# Substitutions in an antibody Fv directed at sirohydrochlorin chelatase

The target was sirohydrochlorin chelatase from Tepidiphilus, possibly a single domain of the protein. The site comprised helical surfaces, an adjacent strand and a proline-rich loop, mixing hydrophobic and charged side chains. All structures and binding outcomes described here were computed, not measured.

Target sequence: MNTTPAVILFAHGARDPQWAEPVLAVAQQLRQSLPGAFVQPAFLEFLPPGLPEAVEVALARGHRRVVLVPVFIAVGGHLREDLPRLVDSVRAAHPDVSIEVLPALGATESVRRAMADTVLEWVVGGV

Starting Fv: VH: EVQLVESGGDLVKPGGSLKLSCAASGFTFSKYWMSWVRQTPDKRLEWVATINDDGSETYYPDSVKGRFTISRDNAKNTLYLQMSSLKSEDSAMYYCARLFLKYVFLFQYWGQGTLVTVSA VL: DIVMTQSPSSLTVTAGEKVTMSCTSSQSVYHILYLEDMLTWYQQKPGQPPKVLIYWADYRASGVPDRFTGSGSGTDFTLTISSVQAEDLAVYYCQNDVTSNYTFGGGTKLELK

Residues are numbered sequentially along each chain. In the starting model, light-chain CDR-L1 lay between target Leu24 and Pro49, while CDR-L2 and heavy-chain CDR-H3 met the helix spanning target Glu53 to Arg61. Each design was built on and compared with the baseline, the best design up to that point.

## Heavy-chain Leu101Trp and light-chain Ile32Leu

With tryptophan in place of heavy-chain Leu101 and leucine in place of light-chain Ile32, the modelled interface deteriorated sharply. Leu101 had rested against target Glu53, and Ile32 had grazed target Leu24. The variant had no reliable binding pose, and this design alone could not separate the two substitutions.

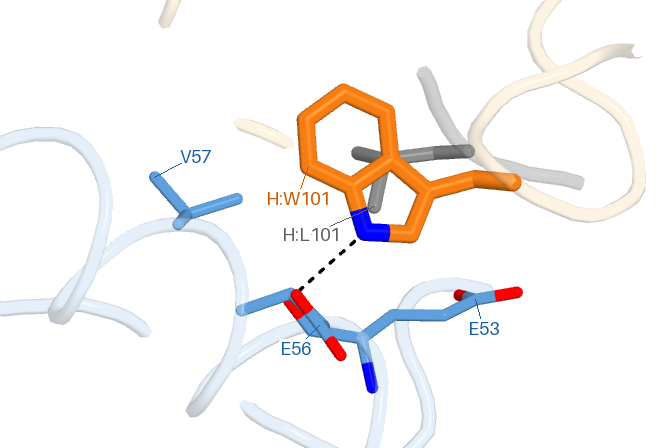
Tryptophan (orange) in place of heavy-chain Leu101 (gray), with target Glu53, Glu56 and Val57 (blue). Dashes in these pictures mark polar contacts in a single prediction; the description keeps to bonds found in a majority of the models.

## Light-chain Ile32Leu

Leucine in place of light-chain Ile32, on its own, was strongly disfavored by the calculation. Again no dependable pose emerged, so the preceding loss need not have involved the heavy-chain tryptophan. The marginal contact with target Leu24 did not explain such a large effect.

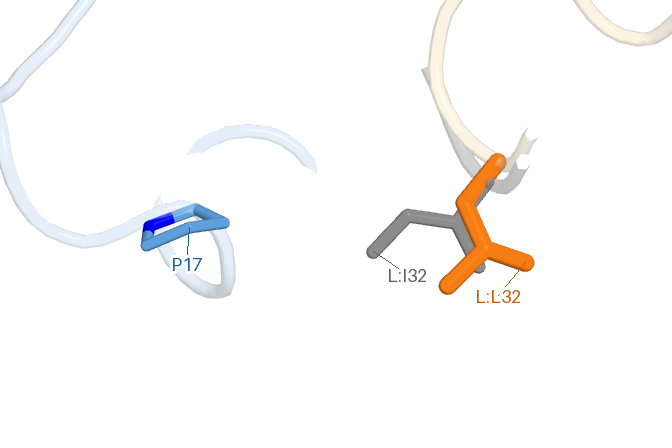
Leucine in place of light-chain Ile32, with target Pro17.

## Light-chain Tyr34Pro

Predicted binding was much weaker with proline in place of light-chain Tyr34. The tyrosine had lain against target Pro49, whereas the variant could not be placed with confidence. Proline removes the aromatic ring and restricts the backbone, and either change may have disturbed CDR-L1.

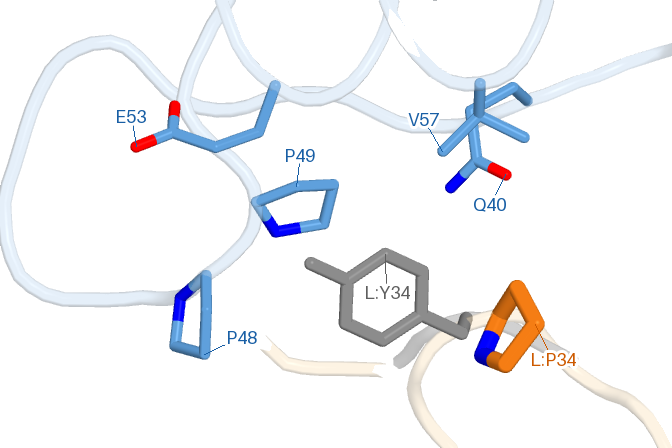
Proline in place of light-chain Tyr34, with target Gln40, Pro48, Pro49, Glu53 and Val57.

## Light-chain Leu35Tyr

Tyrosine in place of light-chain Leu35 was expected to hurt considerably. The leucine had nestled among target Leu24, Gln28, Arg31 and Pro41, with its backbone hydrogen-bonded to Arg31. No convincing pose remained, suggesting that this niche could not accommodate a longer, rigid ring.

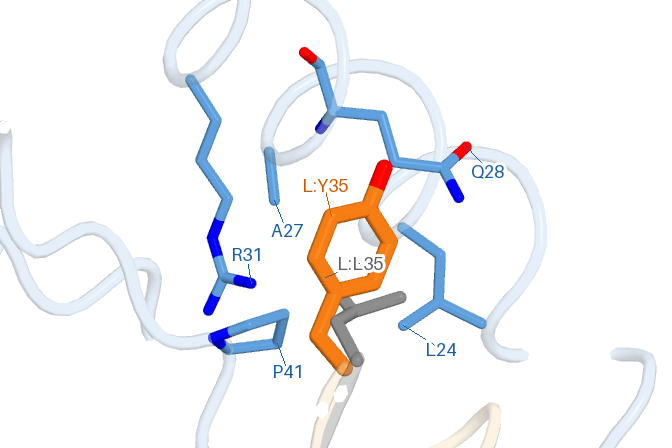
Tyrosine in place of light-chain Leu35, overlaid on the earlier design's pose, with target Leu24, Ala27, Gln28, Arg31 and Pro41.

## Light-chain Trp56Asp

Aspartate in place of light-chain Trp56, in CDR-L2, made predicted binding far weaker. The tryptophan had covered target Val57, and the variant lacked a trustworthy pose. A small charged group was probably a poor partner for this hydrophobic side chain.

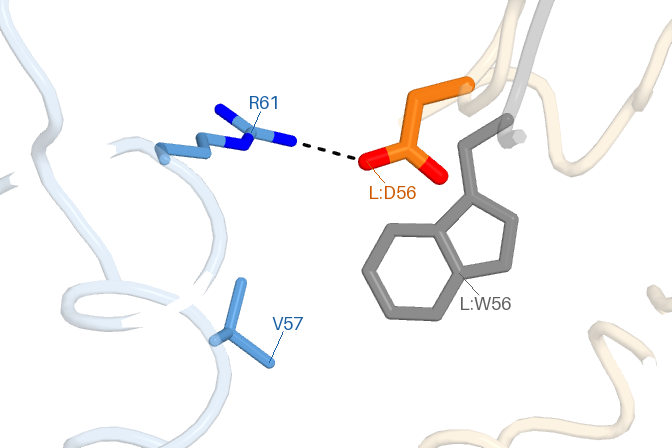
Aspartate in place of light-chain Trp56, with target Val57 and Arg61.

## Light-chain Ile32Val and Tyr59Asp

The modelled interface deteriorated with valine in place of light-chain Ile32 and aspartate in place of light-chain Tyr59. Valine, like isoleucine, only brushed target Leu24. Tyr59 had leaned on and hydrogen-bonded to target Arg61; aspartate stayed against that residue and formed a salt bridge. The new charge pairing was not enough to make the combination favorable.

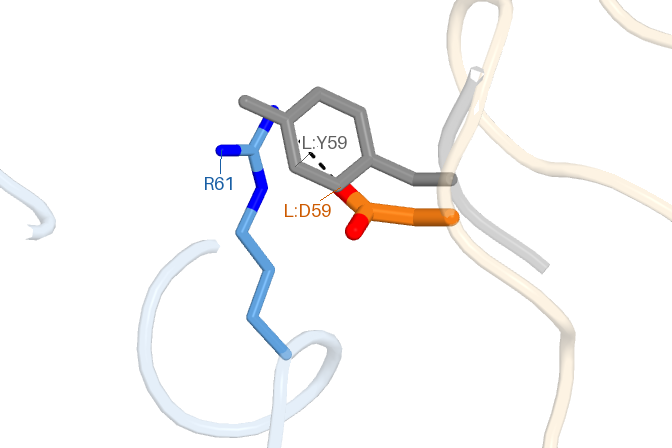
Aspartate in place of light-chain Tyr59, with target Arg61.

## Heavy-chain Leu101Asn and light-chain Tyr55Lys

The calculation strongly disfavored asparagine in place of heavy-chain Leu101 together with lysine in place of light-chain Tyr55. Leu101 had contacted target Glu53, while Tyr55, a framework residue, had lightly touched target Val57, Ala60 and Arg61. The pose became uncertain. Reduced hydrophobic contact or a positive charge near Arg61 could have been responsible.

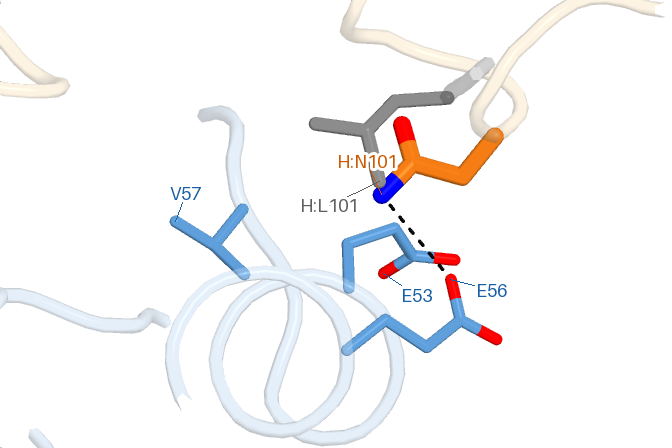
Asparagine in place of heavy-chain Leu101, with target Glu53, Glu56 and Val57.

## Light-chain Tyr55Arg

Arginine in place of light-chain Tyr55 caused a large deterioration in the modelled interface. The tyrosine's light contacts gave way to a complex with no settled pose. As with lysine, a cation may have been unsuitable beside target Arg61 and the nonpolar Val57 and Ala60.

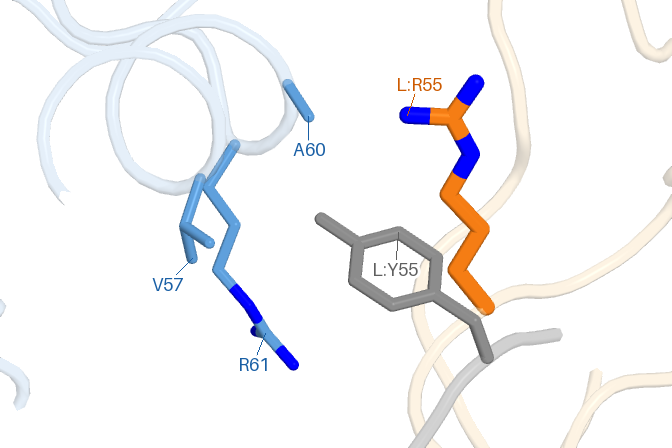
Arginine in place of light-chain Tyr55, with target Val57, Ala60 and Arg61.

## Light-chain Ile32Val

Predicted binding was weaker with valine alone in place of light-chain Ile32. Both residues made only glancing contact with target Leu24, so the contacts offered no explanation. Valine could thus have accounted for the earlier loss alongside Asp59, leaving the aspartate's own effect unresolved.

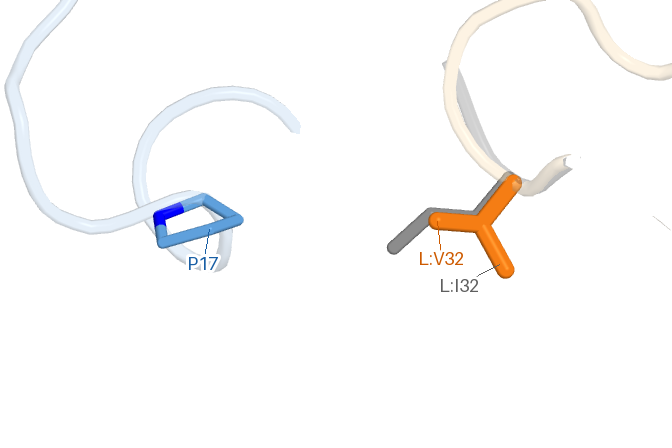
Valine in place of light-chain Ile32, with target Pro17.

## Light-chain Tyr34Trp

With tryptophan in place of light-chain Tyr34, the modelled interface improved. Tyrosine had packed only against target Pro49, whereas tryptophan also reached Gln40, Glu53, Ala54 and Val57. The larger ring system apparently bridged the target's strand, loop and helix. This design became the baseline.

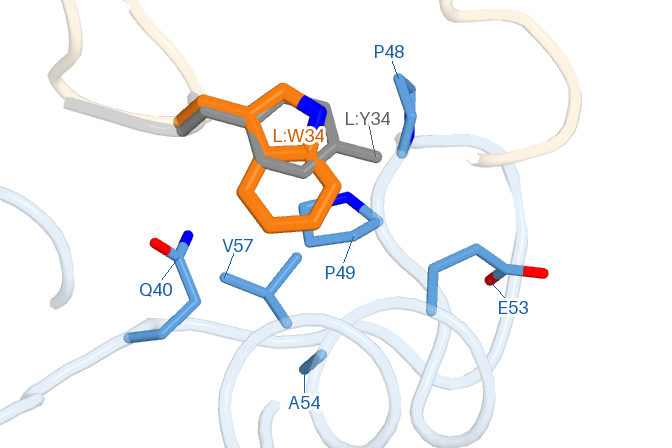
Tryptophan in place of light-chain Tyr34, with target Gln40, Pro48, Pro49, Glu53, Ala54 and Val57.

## Light-chain Glu36Trp

Tryptophan in place of light-chain Glu36 was favored by the calculation. Glutamate had formed salt bridges with target Arg31 and Arg61. Tryptophan instead lay against both arginines and Phe38, and hydrogen-bonded to Gln40. Aromatic packing, perhaps with cation–π interactions, seemed to outweigh the lost charge pairs.

Nearby light-chain contacts also shifted. Trp34 gained a backbone hydrogen bond to target Gln40, while Leu33 lost its own, along with its contact with target Phe43. Tyr55 settled against target Arg61, and the Tyr59 hydrogen bond moved to that arginine's backbone. The new baseline carried both Trp34 and Trp36.

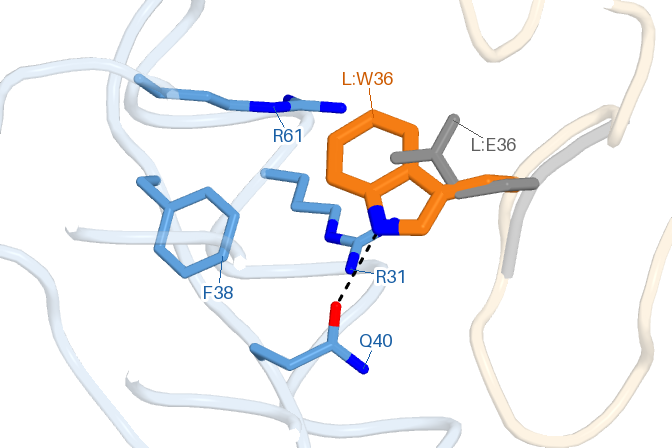
Tryptophan in place of light-chain Glu36, with target Arg31, Phe38, Gln40 and Arg61.

## Heavy-chain Tyr103His

Histidine in place of heavy-chain Tyr103 was expected to hurt. Neither residue made persistent contact with the target, so any effect was presumably indirect, perhaps through the shape of CDR-H3.

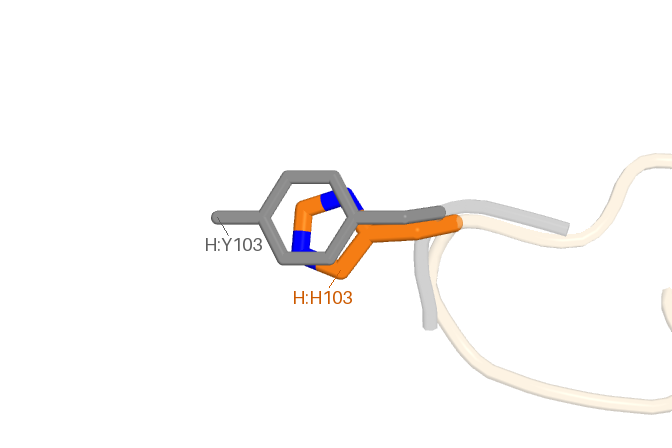
Histidine in place of heavy-chain Tyr103, with no target residue close enough to be drawn.

## Light-chain Trp34His

Histidine in place of light-chain Trp34 gave much weaker predicted binding. The tryptophan had packed against target Gln40, Pro49, Glu53 and Val57, with backbone hydrogen bonds to Arg31 and Gln40. No reliable pose survived, possibly because the smaller, more polar ring covered too little of this surface.

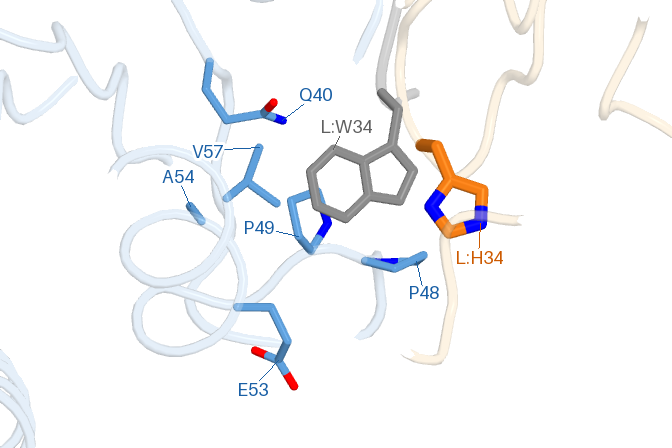
Histidine in place of light-chain Trp34, with target Gln40, Pro48, Pro49, Glu53, Ala54 and Val57.

## Light-chain Trp34Leu

The modelled interface deteriorated severely with leucine in place of light-chain Trp34. The packing from target Gln40 across to Val57 was replaced by an ill-defined pose. Hydrophobicity alone appeared insufficient: tyrosine had been tolerated and tryptophan preferred, while proline, histidine and leucine all pointed to a need for a large aromatic ring.

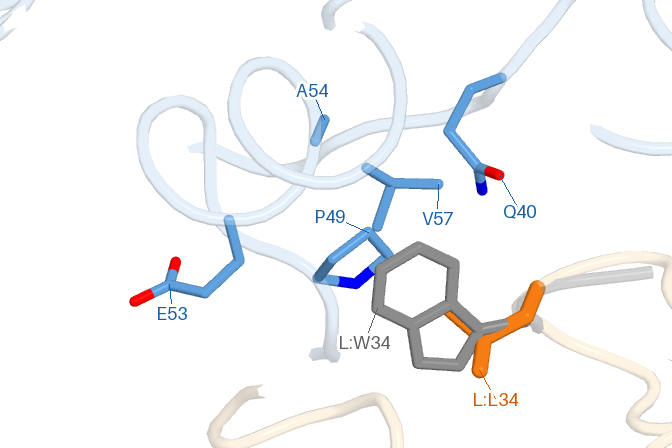
Leucine in place of light-chain Trp34, with target Gln40, Pro49, Glu53, Ala54 and Val57.

## Light-chain Ile32Phe and Tyr55Trp

Phenylalanine in place of light-chain Ile32, combined with tryptophan in place of light-chain Tyr55, gave stronger predicted binding. Where isoleucine had skimmed target Leu24, phenylalanine packed against target Pro17. Tyr55 had contacted and hydrogen-bonded to target Arg61; tryptophan gave up that bond but spread across Val57, Ala60 and Arg61. Light-chain Leu33 also regained contact with target Phe43. Broader nonpolar coverage plausibly helped, although neither substitution was tested alone. Both were retained.

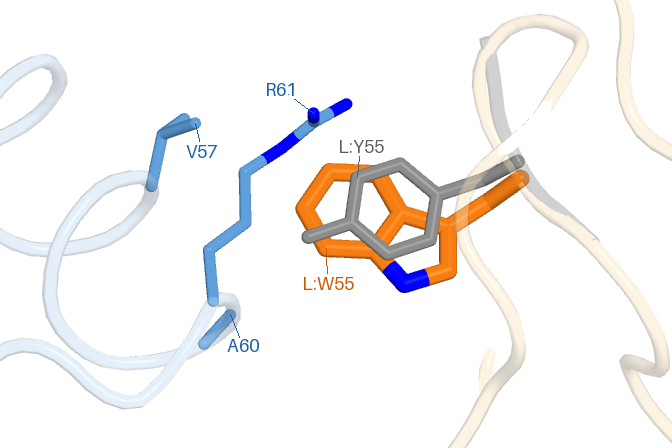
Tryptophan in place of light-chain Tyr55, with target Val57, Ala60 and Arg61.

## Final design and preferences of the site

The best design carried light-chain Phe32, Trp34, Trp36 and Trp55, with the heavy chain unchanged. Its interface was modelled with confidence, and predicted binding was far stronger than at the start.

Final Fv: VH: EVQLVESGGDLVKPGGSLKLSCAASGFTFSKYWMSWVRQTPDKRLEWVATINDDGSETYYPDSVKGRFTISRDNAKNTLYLQMSSLKSEDSAMYYCARLFLKYVFLFQYWGQGTLVTVSA VL: DIVMTQSPSSLTVTAGEKVTMSCTSSQSVYHFLWLWDMLTWYQQKPGQPPKVLIWWADYRASGVPDRFTGSGSGTDFTLTISSVQAEDLAVYYCQNDVTSNYTFGGGTKLELK

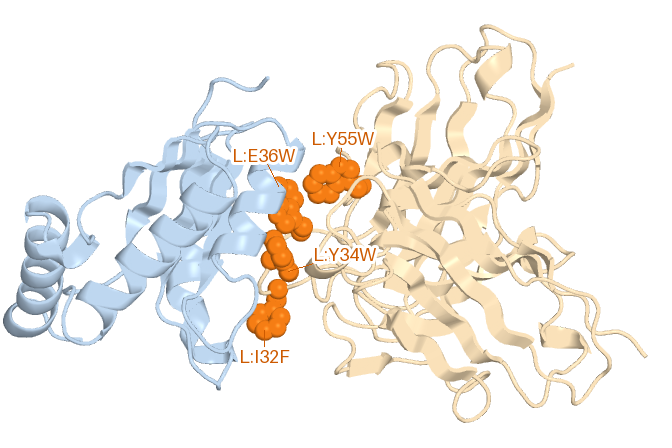
The final complex, with the target pale blue, the binder pale orange and side chains differing from the start as orange spheres.

The predictions favored an interface carried mainly by light-chain CDR-L1. They called for tryptophan at position 34, between target Gln40, Pro49 and Val57; leucine at 35, beside target Leu24 and Pro41; and tryptophan over glutamate at 36, between target Arg31 and Arg61. Light-chain Leu33 covered target Phe43, Leu47 and Pro48, while light-chain Tyr30 hydrogen-bonded to target Gln28.

Along the target helix from Glu53 to Arg61, the favored design presented aromatic and hydrophobic side chains: light-chain Trp55, Trp56 and Tyr59, and heavy-chain Phe100 and Leu101. Light-chain Phe32, against target Pro17, was supported only jointly with Trp55.

In the light chain, the predictions argued against leucine or valine at 32, smaller side chains at 34, tyrosine at 35, positive charge at 55 and aspartate at 56. They also favored keeping heavy-chain Tyr103 over histidine, despite its lack of steady target contact.